Client: The target is a bacterial dienelactone hydrolase domain-containing protein: MSETLTVTTADRSFDCYVARPDVVGTYPVIIVIQEIFGVNAGIRSIADNYAAKGYIAVAPDLFWRTDPGIQLSEANEADVAKAFSMYQAYDFDHGVQDIAATISAARTMEGSTGKVGVTGYCLGGLMTYLAAARTDGDAFAAYYGGGTDQYLHEAKHIGAPLLYHLAGADEYIGPEAQAQIKAALEGKADAEVHVYPGRDHAFARPGGSHYDHDDATLANSRTDEFFARTLR

The starting minibinder is: MEIVYMNDLSPANQEVLIGFLKKNFGDRPGFDADEIEDVIAYEEDGAYYVVVEFPDYDLEYEVPGMAKFNFARLFRYLLRLLREKRAQ

A model of the two together, with the target as the first chain:
């Protein structure tokens, strides 16, 4: 079952996609952070899957300031050009503020236990890492967050559990960047880093050109176990 | 060495590349987006470079660390499109 949540930040608001378990009850909330294509069919499917697992899933529209409600496909060339245009204009600091507002709303939304986890992929992976350093969310699971290596000085601010999935042969996140991320996080008691050898960027995106069933299943299983122990 | 030339790209992808350059280098001395004749982008030893050609001079930049992931993703996408076009 799906719906919309409107989140207010300062004098403006934005919409979130919401998926709920079929059984009425109280559940932890998982915030699902988009890639550069908006809260599209893929992100909504991920949110729906969390709802089937006994979470309220909330996907905030990170592109709301310029392109509210945009849903793009990586299979369409014009959509990909649009996505890159939005990505290069995106302000990460505003993005983290929007995620913080979403966390606050998620704690008090109908049916919430007050426990809020955050997960995200690529752009959403970076935004999840930054949210771990800058917000009061309860648990964070990031997938192949491009640019994380530029923000490792903030790792000391991460107080909540963090799970980080790296694609070992990621063509955009090179070996030196991966080594730096691992080094910064493996020293933290509540941080876990997993590298998937031979996997390229977005190996966990269903229908993506780099999708790998076995390693996507493994990474998602680890995230499921992580949220079960941190949010329940 | 794999190279992307802006003038080989579709108009939409040229605009994306120019938008990236304006954001990251638009305040640099001599940069004038309206006078760009071509852009040569390439990767060497894990770093990314752009040569921006103007009528009377060229400017060469290394893509800064803060923009590197964004550019790497764009660059690899543009290369794939160009390879697919040549294979048809």

Consultant: Every structure and binding outcome here is computed, and none comes from measurement.

Client: What does A72V+L74Y do? In the binder's second helix, Ala72 touches the target's Tyr172, and Leu74 its Phe84.

Consultant: Computed binding goes down. Both contacts persist and polar ones appear elsewhere, but binder Phe69 loses the target's Cys122 and His201, and Met66 its Gln150. The extra bulk may shift the helix.

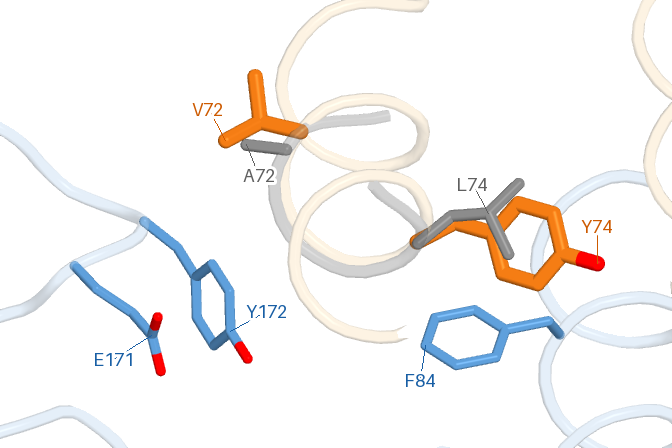
A72V+L74Y near target Phe84, Glu171 and Tyr172, with old side chains gray, new ones orange and target residues blue. Each close-up shows one of several predicted models, with close polar atoms joined by dashes; the description keeps to bonds found in a majority of the models.

Client: And F20K+R76S? Phe20, in the binder's first helix, has a backbone hydrogen bond with target Gln88, while Arg76 rests against target Tyr172.

Consultant: Predicted binding is sharply reduced, with no reliable placement of the binder. Either swap could be responsible.

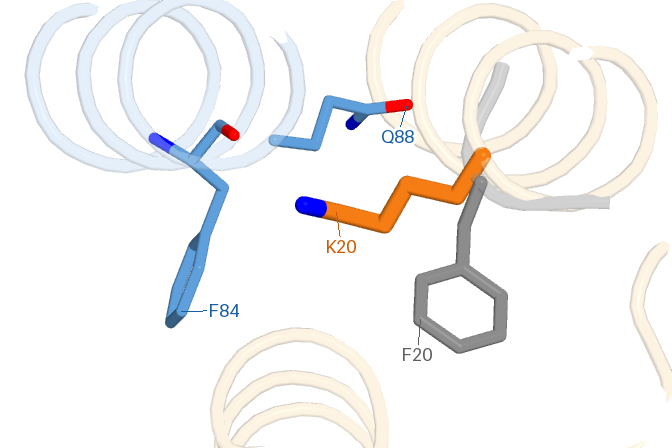
F20K overlaid on the reference pose, with target Phe84 and Gln88.

Client: What about R73K? Binder Arg73 forms a salt bridge with the target's Glu35 and touches its Ile36, Phe84 and Tyr172, close to its like-charged Arg205.

Consultant: This is expected to reduce affinity. Lysine gains target Cys122 but loses Ile36 and the salt bridge. Charge alone seems insufficient without arginine's reach and broad tip.

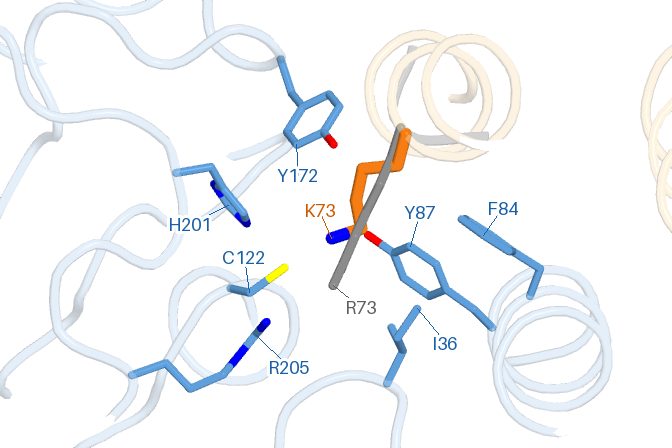
R73K among target Ile36, Phe84, Cys122, Tyr172 and Arg205.

Client: V16L? In the binder's first helix, Val16 meets the target's Ala81 and Phe84, with a backbone hydrogen bond to its Gln88.

Consultant: The modelled interface deteriorates. Leucine keeps those contacts and adds target Ser85, so contacts don't explain the decline. Perhaps space is tight.

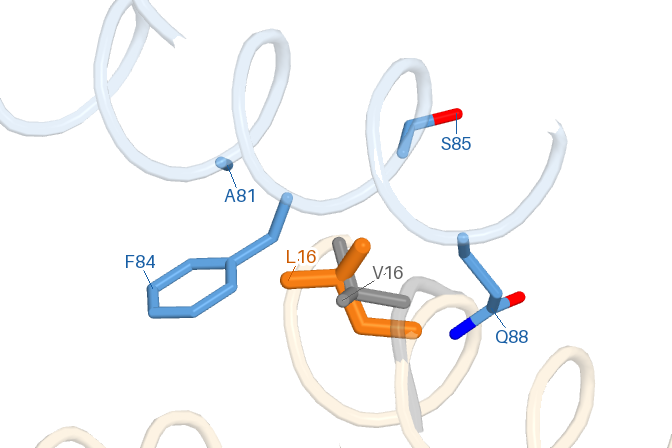
V16L beside target Ala81, Phe84, Ser85 and Gln88.

Client: How about F69Q+Y77L? Binder Phe69 nestles among the target's Tyr87, Cys122, Gly146, Tyr172, Ile173 and His201. Binder Tyr77 covers its Val80 and Phe84.

Consultant: Computed binding falls steeply, and the pose becomes uncertain. Removing both rings probably sacrifices much hydrophobic packing, though their shares are unclear.

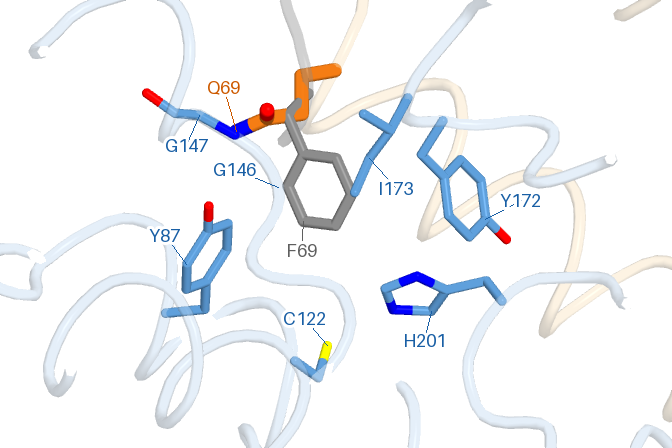
F69Q among target Tyr87, Cys122, Gly146, Tyr172, Ile173 and His201.

Client: And V16L+A72Y, changing the binder's contacts with target Ala81, Phe84 and Gln88 at one site and Tyr172 at the other?

Consultant: A large loss of affinity is predicted, without a dependable pose. V16L alone is milder, suggesting that tyrosine at binder position 72 adds crowding.

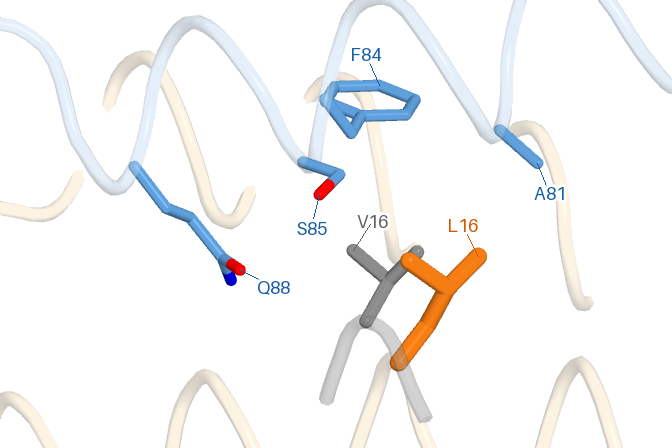
V16L in the double mutant, with target Ala81, Phe84, Ser85 and Gln88.

Client: What of G19W+N70S? Binder Gly19 only grazes the target's Gln88, and Asn70 leans on its Tyr87.

Consultant: Predicted binding is reduced. Tryptophan reaches target Gln88 and Ala89, and serine keeps Tyr87, but binder Val16 loses its hydrogen bond. The big ring might displace the first helix, though neither swap is isolated.

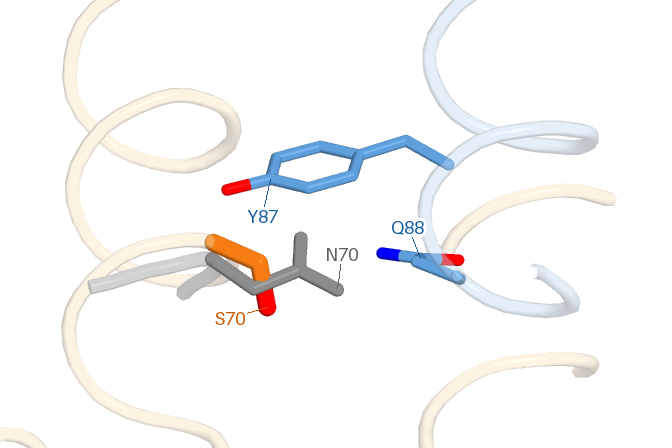
N70S beside target Tyr87 and Gln88.

Client: And N70F, at that same contact with target Tyr87?

Consultant: The modelled interface improves, making this mutant the reference. Phenylalanine spans the target's Phe84, Tyr87 and Gln88. A larger, nonpolar side chain probably suits this aromatic patch on a target helix.

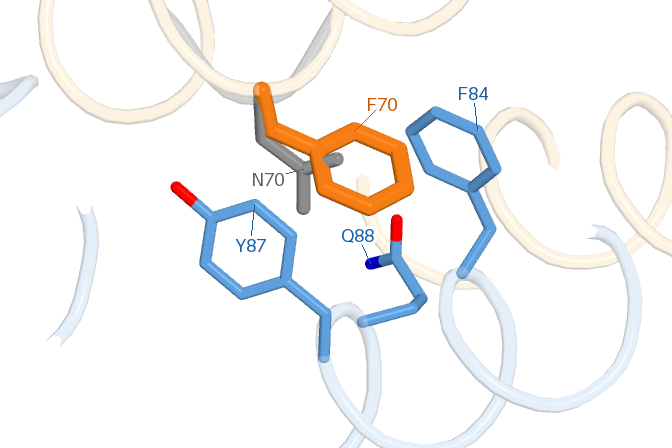
N70F with target Phe84, Tyr87 and Gln88.

Client: What does F20H do? Binder Phe20 now lies against target Gln88.

Consultant: Computed binding drops sharply. The binder adopts another pose, and histidine has no consistent target contact. Why so much changes is unclear from the contacts.

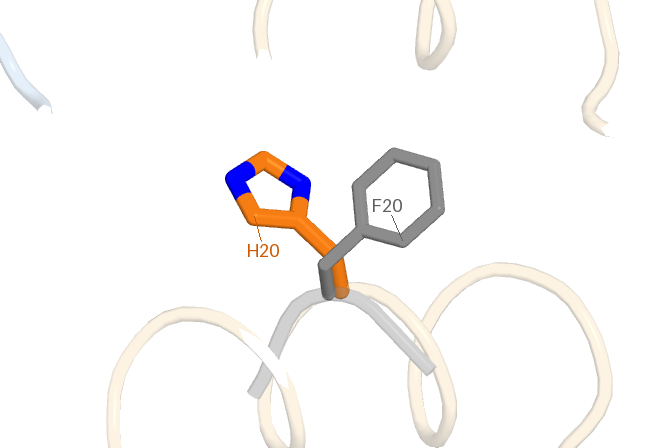
F20H, with the old binder overlaid on the new pose and no target residue near enough to draw.

Client: V16I, where the binder's valine touches target Ala81 and Phe84?

Consultant: It is expected to reduce affinity greatly. Isoleucine keeps both and makes a backbone hydrogen bond to target Gln88, but binder Arg73 loses its salt bridge. As with leucine, added bulk may disturb how the binder sits.

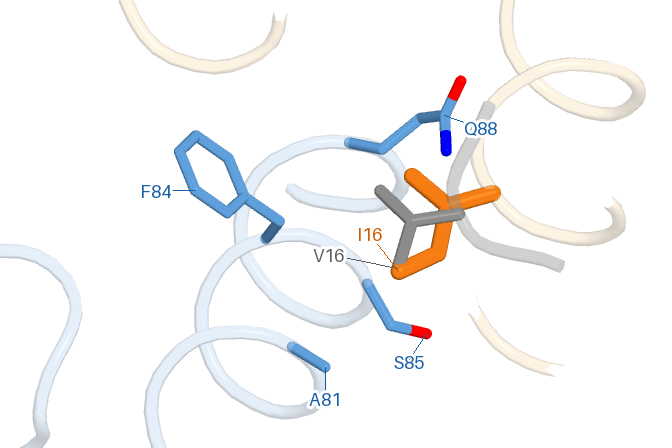
V16I beside target Ala81, Phe84, Ser85 and Gln88.

Client: And F69S, replacing the binder's ring in the pocket lined by target Tyr87, Cys122, Tyr172 and their neighbours?

Consultant: The modelled interface deteriorates. Serine touches only target Gly146, and binder Arg73 loses its salt bridge. Filling this pocket, formed mostly by loops, likely steadies nearby contacts too.

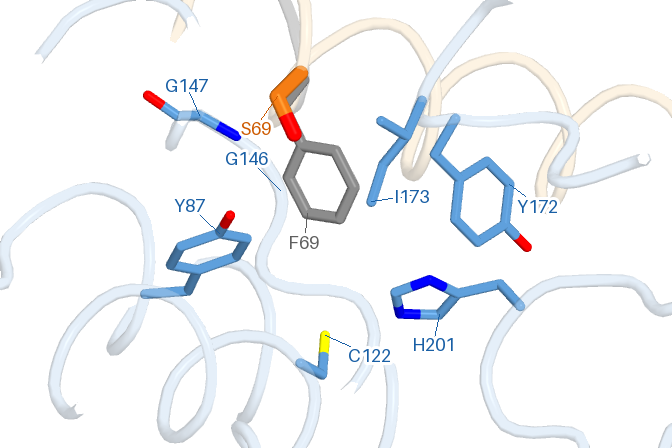
F69S among target Tyr87, Cys122, Gly146, Tyr172, Ile173 and His201.

Client: Y49F? Tyr49, on the binder's third strand, has no consistent target contact.

Consultant: Predicted binding is essentially unchanged, and the reference stays. Binder Asn13 gains a hydrogen bond to target Glu77, but phenylalanine also stays clear of the target, so the missing hydroxyl probably matters little.

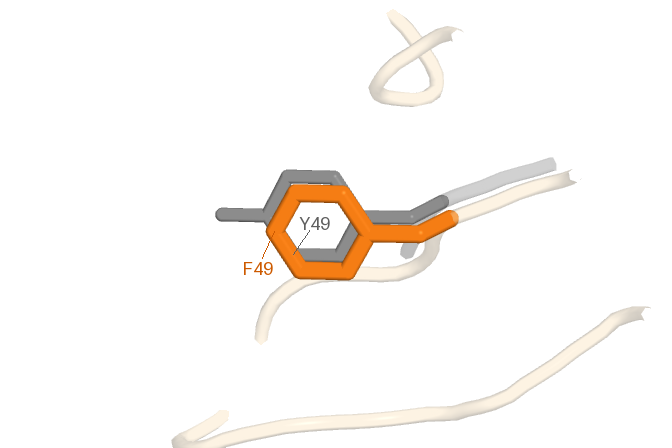
Y49F, with no target residue near enough to draw.

Client: What about Y48D+F69L? Binder Tyr48 brushes the target's Glu171, and Phe69 fills its pocket.

Consultant: Computed binding goes down. Aspartate makes no lasting contact, and leucine reaches only target Gly146. Binder Met66 loses the target's Gln150 and Tyr151, and Val16 its Phe84. Leucine may underfill the pocket, though aspartate could contribute.

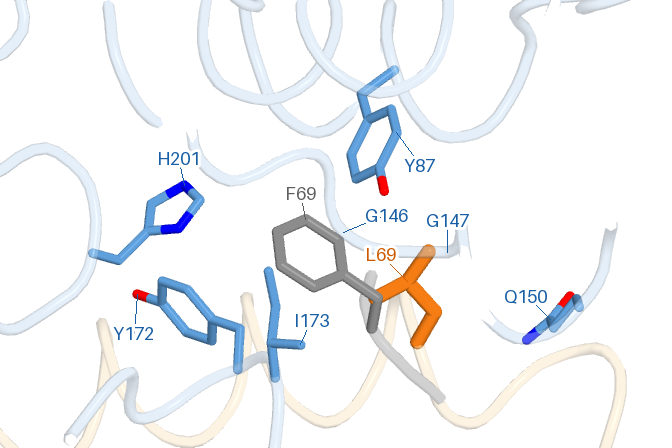
F69L with target Tyr87, Gly146, Tyr172, Ile173 and His201.

Client: And F69Q+Y77L on the current reference, removing the rings in the pocket and against target Val80 and Phe84?

Consultant: Predicted binding is again greatly reduced, with no trustworthy pose. Binder Phe70 apparently cannot compensate for them.

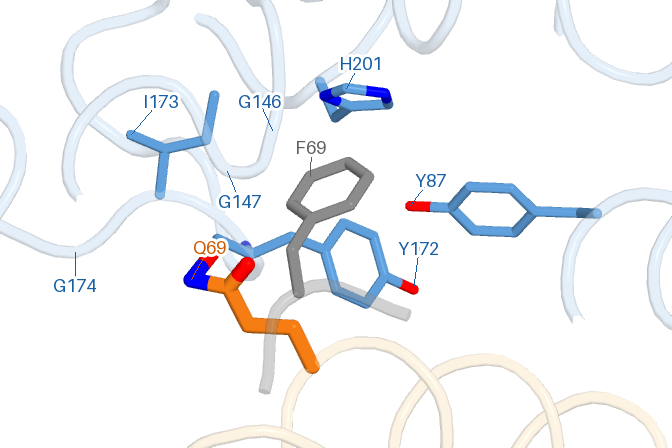
F69Q in the Phe70 background, with target Tyr87, Gly146, Tyr172, Ile173 and His201.

Client: How does F20N+F70M fare? Binder Phe20 touches the target's Gln88, and Phe70 its Phe84, Tyr87 and Gln88.

Consultant: The pair is expected to enhance affinity and becomes the reference. Asparagine keeps Gln88, while methionine keeps Tyr87 and Gln88. Binder Met66 gains a backbone hydrogen bond to target Gln150, and Ala72 leaves target Tyr172. Flexible methionine may let the helix settle, but neither swap can be credited alone.

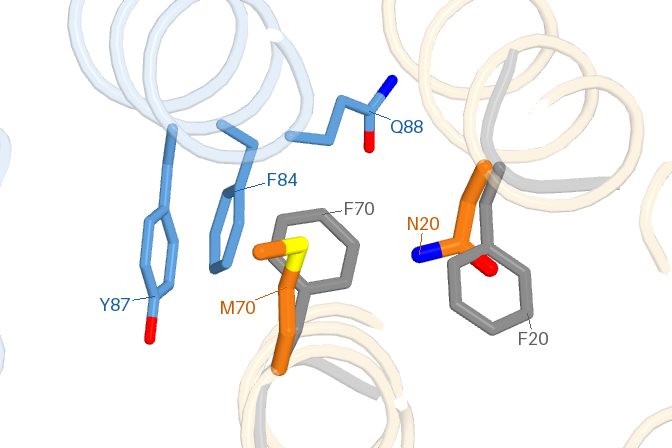
F20N+F70M with target Phe84, Tyr87 and Gln88.

Client: And M66D? Besides that hydrogen bond, binder Met66 lies against the target's Gln150 and Tyr151.

Consultant: The modelled interface deteriorates badly, leaving no credible pose. Short, charged aspartate probably cannot replace methionine's packing and is costly to bury.

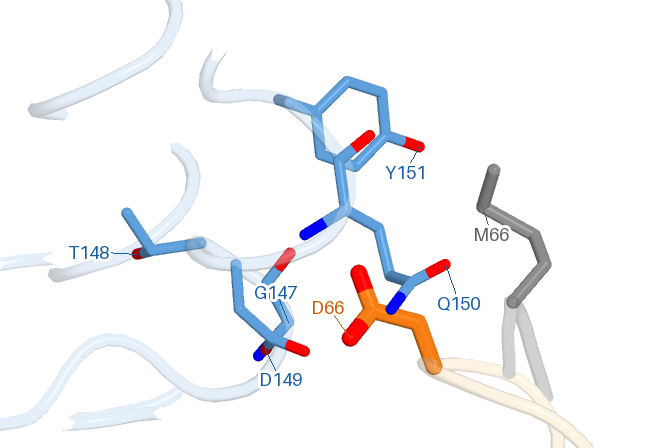
M66D overlaid on the reference pose, near target Asp149, Gln150 and Tyr151.

Client: Which design comes out best?

Consultant: The one carrying F20N+N70M relative to the start. Its predicted binding is far better, and its interface is modelled with confidence: MEIVYMNDLSPANQEVLIGNLKKNFGDRPGFDADEIEDVIAYEEDGAYYVVVEFPDYDLEYEVPGMAKFMFARLFRYLLRLLREKRAQ

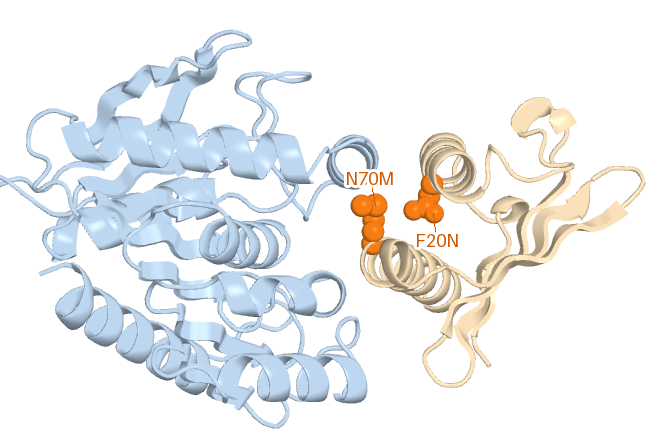
The final complex, with the target pale blue, the binder pale orange and changed side chains as orange spheres.

Client: So what does this target want?

Consultant: The predictions favor a binder helix with aromatic Phe69 filling the pocket, Arg73 pairing with target Glu35, and nonpolar Met66 against target Gln150 and Tyr151. At binder position 70, they favor methionine or phenylalanine against target Tyr87 and Gln88. Binder Leu74 and Tyr77 cover target Phe84, though neither is changed alone.

On the binder's first helix, they favor compact Val16, with Asn20 and Lys23 meeting target Gln88; asparagine is supported only alongside Met70. They disfavor extra bulk at binder positions 16 and probably 72, histidine at 20, aspartate at 66, smaller residues at 69 and lysine at 73.